The target, a CsbD-like domain-containing protein: MNWDQIQGNWKQIKGSIQREWGELTDDDLDKVEGDRTKLIGVVQERYGLAKDEAERKVDEFAARDHSAV

The starting binder, an antibody Fv: VH: EVTLKESGPALVKPTQTLTLTCTFSGFSLSTSSMDFGWIRQPPGKALEWLANIYSSDDKQYNPSLKNRLTISKDTSKNQVVLTMTNMDPVDTATYYCARRKRGWFDVWGQGTMVTVSS VL: DIQMTQSPSSLSASVGDRVTITCLASEDVKPGVAWYQQKPGKAPKLLIYAARTLHSGVPSRFSGSGSGTDYTLTISSLQPEDFATYYCQQYRSLPYTFGGGTKVEIK

A model of the two together, with the target as the first chain:
């Protein structure tokens, strides 16, 4: 998926994100609202990742097929 | 469940190139999404991170060993390979491969001891 | 490079004791810290990541805490199988670096 598709389907994709990123809270995800930069920020904060590590892992997740959502 | 096993020579002469192979099994449907790393431990000493390889084939190396390390994957053999050039007695250590999560290592091989001696 | 200074380097304790191990980072790594247990002749085993999150299958007597530069691994009631060497690791920036280890021995 691209980020426009993720943002447009955010409520449906949040479950997949929580399964992938179990340390993210419901409040974290509500604030993100499918925004790439916000998701990177909350992932980095909750896991203690370097910025480029968080960017890479978020983009890898986004590139997966979420068609089963 | 994923398991990892390191293989390679137990003894290497100074200046030689070391090649270590990590073979993984217990294959899951998401093996192509796994990241790997190599870590070494000299006898009685702390762990030292060497290299990472991402599922995307991107790579990272410890800068203190810059230009001596090459990490790669052989997907046809279910293997990750580490090459380290110009070996020296100070490189004597147990070498581990491990599955990398987002910076930590959640599955480790048993390790292989490499001695560098003439 | 971020230096991880682990203390004590060794300790002796009895079964049932509360054991505390400290790791100090040379700069802010919050919460990019993992803890590992290593028994002689064995590979390290992950206990904790993100400073306080218990890895799957690790007993609840293990806990992690801390923020910024100061991090702690606690074993609330030491068991016979907990006699091992423990390492912290930061993964906030490359290169990843490990503490020098804490050997926990039977008293």
């Amino acid at each position: 998926m691209n980020w426009d598709q993720i943002q447009g389907n955010w409520k449906q994709i949040k479950g997949s994100i929580q399964r992938e990123w179990g340390e993210l809270t419901d409040d974290d995800l509500d604030k993100v609202e499918g925004d790439r930069t916000k998701l990177i920020g909350v992932v980095q904060e909750r896991y203690g990742l370097a910025k480029d590590e968080a960017e890479r892992k978020v983009d890898e997740f986004a590139a997966r097929d979420h068609s089963a959502v | 469940e994923v398991t990892l096993k390191e293989s390679g020579p137990a003894l290497v002469k100074p200046t030689q190139t070391l090649t270590l192979t990590c073979t993984f099994s217990g294959f899951s449907l998401s093996t192509s999404s796994m990241d790997f790393g190599w870590i070494r431990q000299p006898p009685g000493k702390a762990l030292e991170w060497l290299a990472n390889i991402y599922s995307s084939d991107d790579k990272q190396y410890n800068p203190s060993l810059k230009n001596r390390l090459t990490i790669s994957k052989d997907t046809s053999k279910n293997q990750v390979v580490l090459t380290m050039t110009n070996m020296d007695p100070v490189d004597t250590a147990t070498y581990y491969c491990a599955r990398r999560k987002r910076g930590w290592f959640d599955v480790w091989g048993q390790g292989t001891m490499v001695t560098v001696s003439s | 490079d971020i230096q991880m200074t682990q203390s004590p380097s060794s300790l002796s304790a009895s079964v049932g004791d509360r054991v505390t191990i400290t790791c100090l980072a040379s700069e802010d790594v919050k919460p990019g810290v993992a803890w590992y247990q290593q028994k002689p002749g064995k590979a390290p085993k992950l206990l904790i990541y993100a400073a306080r999150t218990l890895h799957s299958g690790v007993p609840s007597r293990f806990s992690g805490s801390g923020s910024g530069t100061d991090y702690t691994l606690t074993i609330s009631s030491l068991q016979p199988e907990d006699f091992a060497t423990y390492y912290c690791q930061q993964y906030r920036s490359l290169p990843y670096t490990f503490g020098g280890g804490t050997k926990v021995e039977i008293k």

The site spanned target Y47 in a helix, the loop G48 to A50, the helical residues E53, R56, K57 and E60, and nearby E20, W21 and E23. Broadly, the light chain covered target Y47 to L49, while the heavy chain faced the charged helical stretch.

Binder residues are labelled heavy or light and numbered sequentially along each chain. All structures and binding changes here were computed, not measured. Each mutant was compared with the working design, the best so far.

## Mutant 1

The predicted call for Y to F at heavy position 54, S to D at heavy 55 and G to H at light 32 was a loss of binding. Heavy Y54 had lain against target E53 and R56 and hydrogen-bonded to E53, and phenylalanine lacks its hydroxyl. The mutant could not be placed reliably, so this explanation remained tentative.

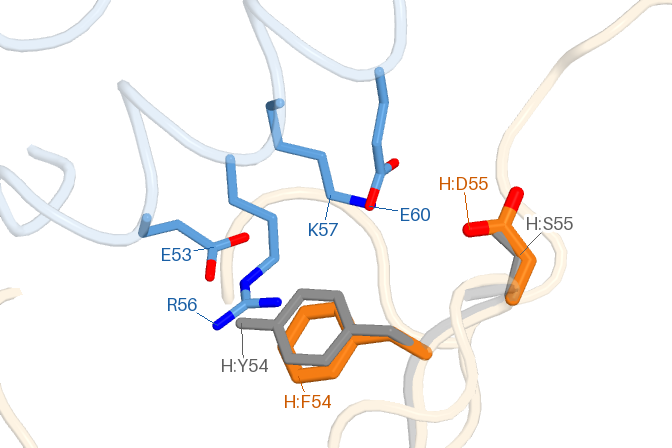
Heavy Y54 to F and S55 to D overlaid on the earlier pose, with old side chains gray, new ones orange and target E53, R56 and E60 blue. Each close-up shows one of several predicted models, with close polar atoms joined by dashes; only those that persist from model to model count as bonds in the text.

## Mutant 2

With Y to M at heavy 54, A to S at light 50 and Y to A at light 91, the binder was predicted to hold less tightly. Light A50 had touched target Y47, while light Y91 had bonded to that residue's backbone and rested on target L49. No dependable complex emerged, but removing two hydrogen-bonding rings was plausibly costly.

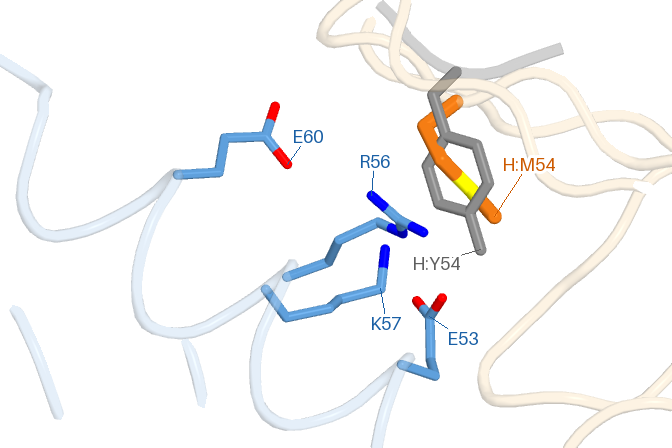
Heavy Y54 to M beside target E53, R56 and K57.

## Mutant 3

Once D to W at heavy 35 and R to Y at light 92 were introduced, modelled binding weakened. Heavy D35 had formed a salt bridge with target K57, which a bulky, neutral tryptophan cannot supply. Light R92 had contacted target L49; where its replacement sat was uncertain.

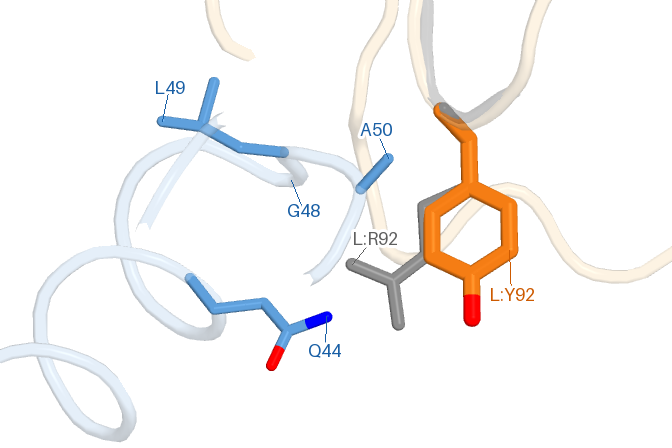
Light R92 to Y overlaid on the earlier pose, near target G48, L49 and A50.

## Mutant 4

R to W at heavy 102 and Y to H at light 91 were expected to lower affinity. Heavy R102, in CDR-H3, had paired with target E20 and lain against W21, L49 and K57. Tryptophan removed the charge, and histidine may have been too short for light Y91's hydrogen bond, though no trustworthy structure confirmed this.

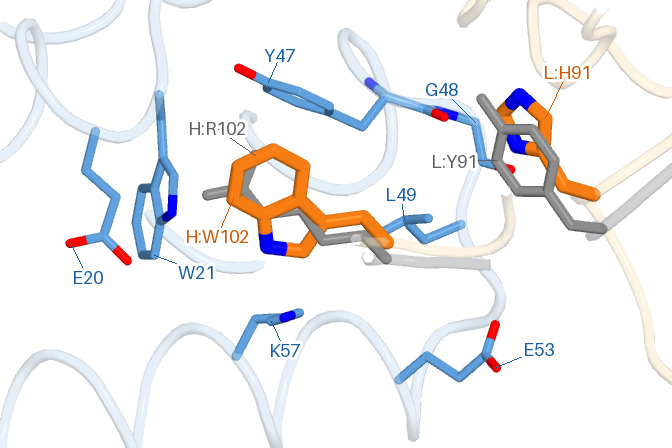
Heavy R102 to W and light Y91 to H among target E20, W21, Y47 and L49.

## Mutant 5

For R to Y at heavy 102 and G to Q at light 32, the computed verdict was a loss. Light G32 had only grazed target Y47 and G48. Adding a side chain there, or a ring at heavy 102, may have crowded the site, but the binding geometry was unresolved.

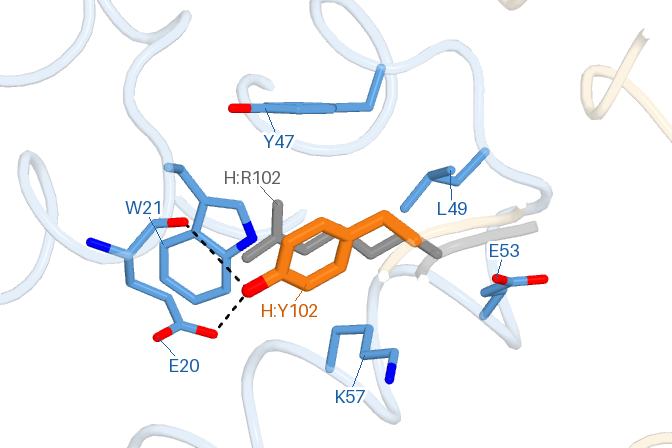
Heavy R102 to Y near target E20, W21, L49 and K57.

## Mutant 6

The mutant carrying P to R at light 31 and R to Y at light 92 was predicted to bind less tightly. Light P31 had rested on target Y47 and G48, and light R92 had hydrogen-bonded to the target L49 backbone. Without a reliable model, neither mutation could be singled out.

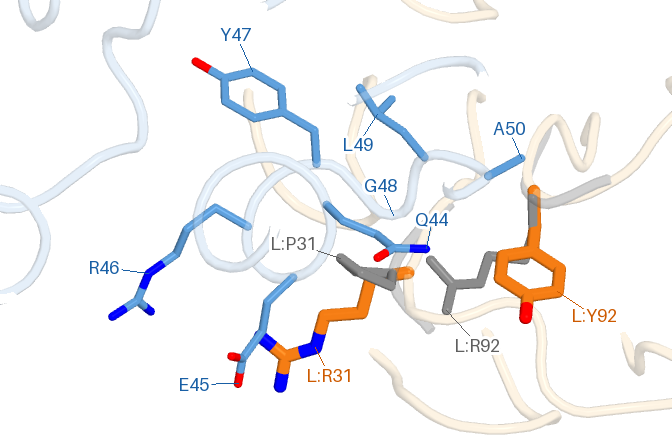
Light P31 to R and R92 to Y overlaid on the earlier pose, near target Y47, G48 and L49.

## Mutant 7

After S to W at heavy 56, R to M at heavy 102 and A to W at light 50, predicted binding became weaker. Heavy S56 had brushed target R56, and light A50 had sat against target Y47. Tryptophan may not have fitted these spots; the uncertain complex said little about methionine itself.

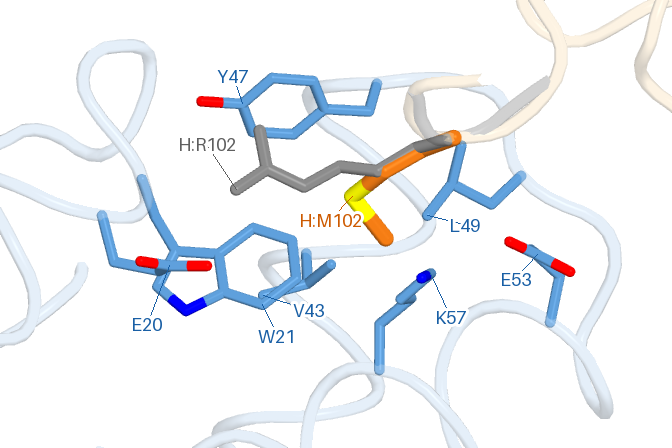
Heavy R102 to M overlaid on the earlier pose, near target W21, Y47 and L49.

## Mutant 8

Y to F at heavy 54, R to Y at heavy 100 and R to S at light 92 were expected to reduce affinity. Target E53 had received a hydrogen bond from heavy Y54 and a salt bridge from heavy R100. Removing both was a likely cost, although no clear binding mode emerged. The start remained the working design.

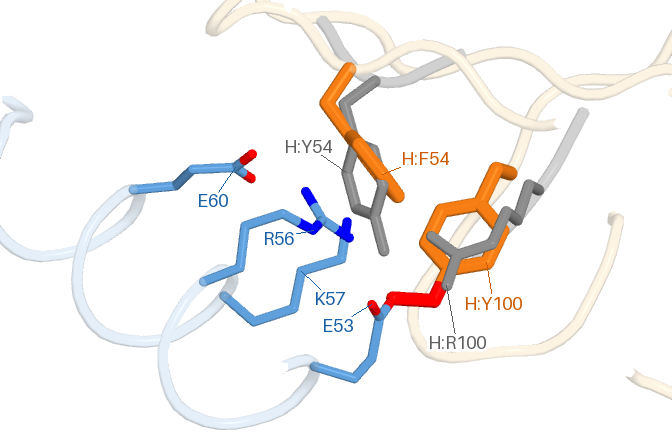
Heavy Y54 to F and R100 to Y facing target E53, R56 and K57.

## Mutant 9

The predicted call for R to L at heavy 102 and R to F at light 92 was a large gain. Heavy L102 gave up arginine's contacts with target E20 and W21, kept L49 and K57, and added Y47. Light F92, in CDR-L3, lost the backbone hydrogen bond but covered target A50 as well as L49. Light P31 lost its packing.

Two nonpolar side chains probably suited the patch around target L49 better than two arginines, and leucine also removed a positive charge beside target K57. Credit belonged to the pair, and this became the working design.

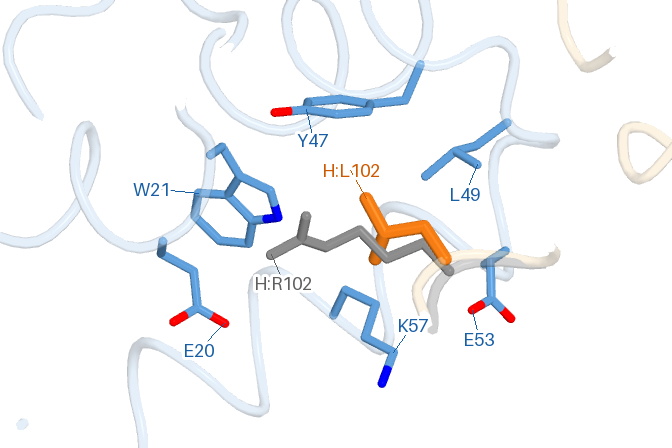
Heavy R102 to L among target E20, Y47, L49 and K57.

## Mutant 10

With Y to V at heavy 54, L to D at heavy 102 and Y to W at light 91, the binder was predicted to hold far less tightly. It had no dependable placement. Aspartate presumably put a charge where leucine had met target Y47 and L49, while valine could not hydrogen-bond to target E53.

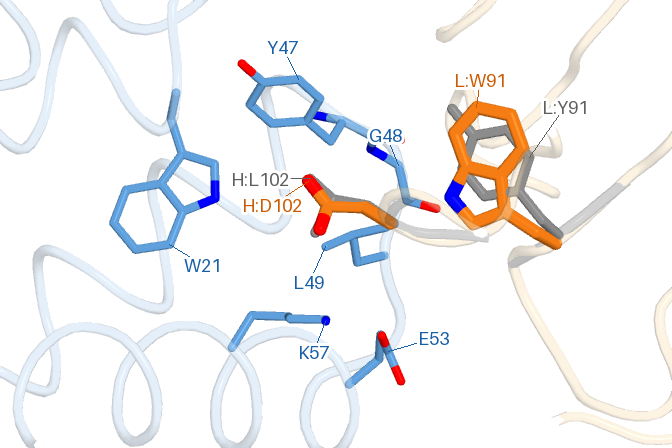
Heavy L102 to D and light Y91 to W overlaid on the earlier pose, near target Y47, L49 and K57.

## Mutant 11

Once L to F at heavy 29, T to F at light 53 and F to Y at light 92 were introduced, modelled binding tightened. Light F53, in CDR-L2, lost threonine's hydrogen bond to target E23 but lay against both E23 and R46, while light Y49 gained a bond to E23. Light Y92 kept the contacts with target L49 and A50, and heavy 29 made no steady contact before or after.

The changes around target E23 offered the likeliest explanation, though no mutation was isolated. All three entered the working design.

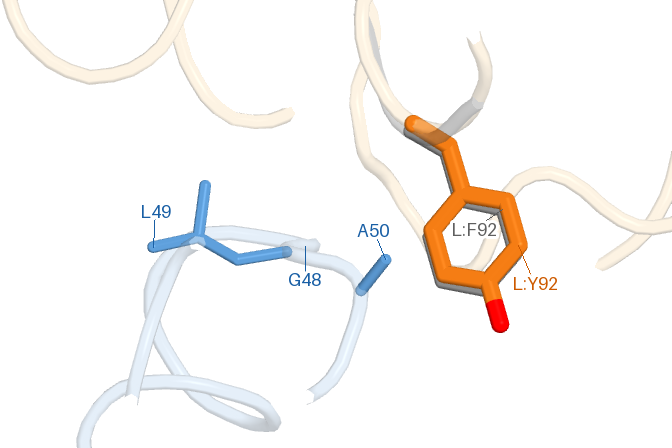
Light F92 to Y beside target G48, L49 and A50.

## Mutant 12

S to Q at heavy 33 and F to Y at light 53 were expected to leave affinity about the same. Heavy 33 exchanged a marginal contact with target E60 for one with R64. Light Y53 stayed on target E23 but left R46, suggesting that either ring served. The working design was kept.

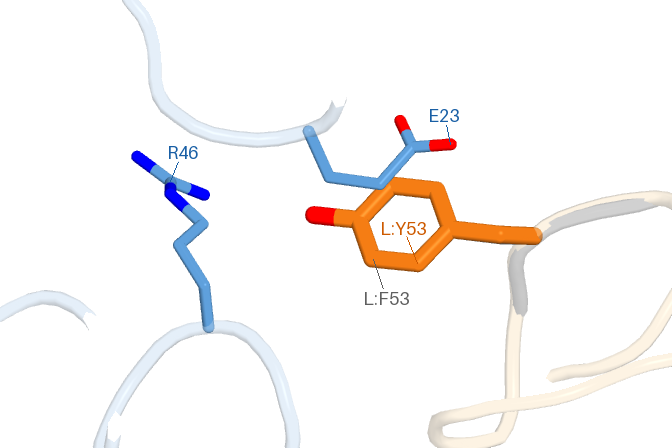
Light F53 to Y near target E23 and R46.

## Mutant 13

For S to T at heavy 55, L to I at heavy 102 and Y to H at light 92, the computed verdict was a large loss. Heavy I102 touched target W21 instead of K57, heavy Y54 also left K57, and heavy T55 made no steady contact. Light H92 gained hydrogen bonds to the target backbone at G48 and A50 but no longer covered L49. The new bonds apparently did not repay the lost packing.

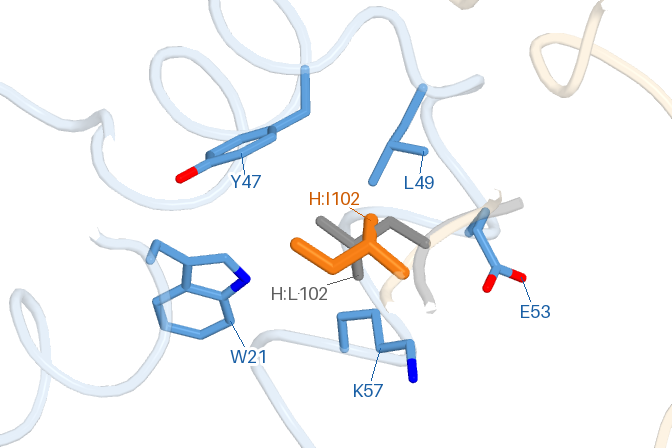
Heavy L102 to I among target W21, Y47, L49 and K57.

## Mutant 14

The mutant carrying R to E at heavy 100 and Y to W at light 91 was predicted to bind far less tightly. The salt bridge from heavy 100 switched from target E53 to K57, and heavy Y54 also let go of E53. Light W91 kept tyrosine's contacts and added a bond to the target G48 backbone, so abandoning target E53 seemed the likelier cause.

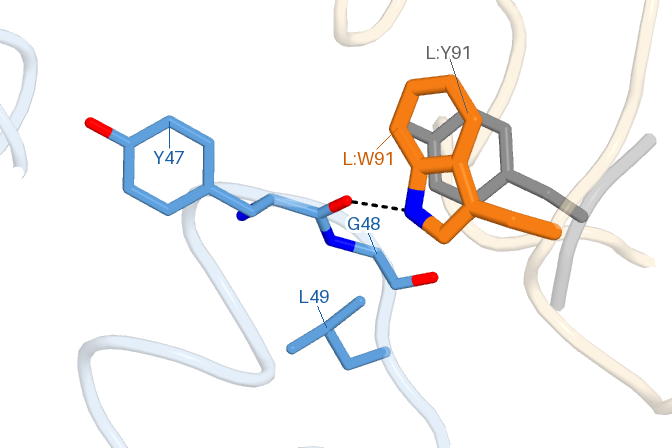
Light Y91 to W beside target Y47, G48 and L49.

## Mutant 15

After Y to Q at heavy 54 and L to T at heavy 102, modelled binding became much weaker. Heavy Q54 retained only target R56, with which heavy D58 lost its salt bridge. Heavy T102 hydrogen-bonded to target W21 but left K57. A looser hold on the charged helix probably outweighed new light-chain contacts with target A50 and E53.

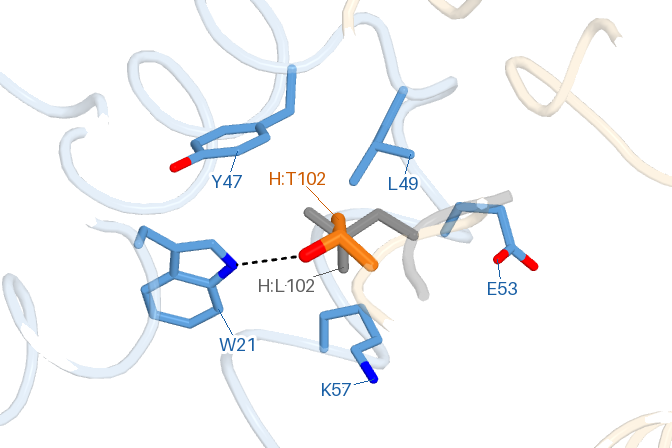
Heavy L102 to T near target W21, Y47, L49 and K57.

## Mutant 16

Y to D at heavy 54, L to E at heavy 102 and Y to V at light 91 were expected to lower affinity sharply. No reliable structure resulted. Aspartate may have repelled target E53, glutamate probably suited leucine's nonpolar patch poorly, and valine lacked the hydroxyl to bond with the target Y47 backbone.

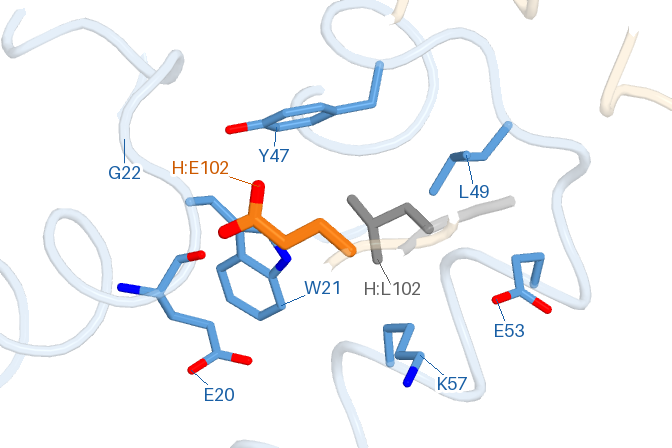
Heavy L102 to E overlaid on the earlier pose, near target Y47, L49 and K57.

## What the target favored

Mutant 11 was the best overall, with predicted binding far above the start. It carried L to F at heavy 29, R to L at heavy 102, T to F at light 53 and R to Y at light 92.

Its sequence: VH: EVTLKESGPALVKPTQTLTLTCTFSGFSFSTSSMDFGWIRQPPGKALEWLANIYSSDDKQYNPSLKNRLTISKDTSKNQVVLTMTNMDPVDTATYYCARRKLGWFDVWGQGTMVTVSS VL: DIQMTQSPSSLSASVGDRVTITCLASEDVKPGVAWYQQKPGKAPKLLIYAARFLHSGVPSRFSGSGSGTDYTLTISSLQPEDFATYYCQQYYSLPYTFGGGTKVEIK

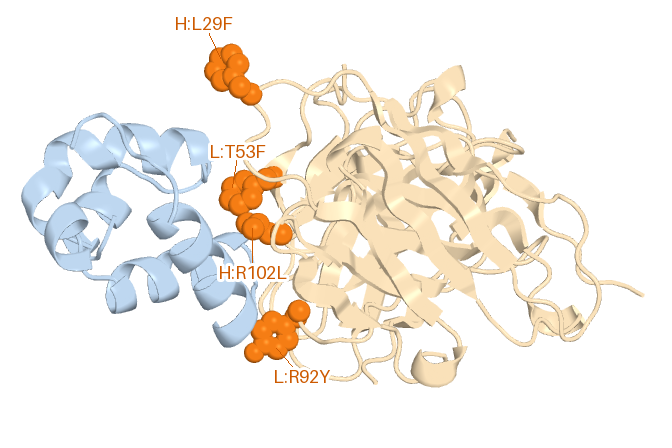
The final complex, with the target pale blue, the binder pale orange and side chains differing from the start as orange spheres.

Mutations always came in groups, so individual preferences were inferred. Around target Y47 and L49, the predictions favored leucine at heavy 102 and phenylalanine or tyrosine at light 92, although tyrosine there also appeared in two losing mutants that retained heavy R102. Light Y91, heavy W104 and a small light A50 completed this patch, and a ring at light 53 suited target E23.

Along the charged helix, they favored keeping complementary partners: heavy Y54 and R100 for target E53, heavy D58 for target R56, and heavy D35 for target K57. They argued against removing these partners, placing charged, polar or beta-branched residues at heavy 102, and trading packing for extra hydrogen bonds.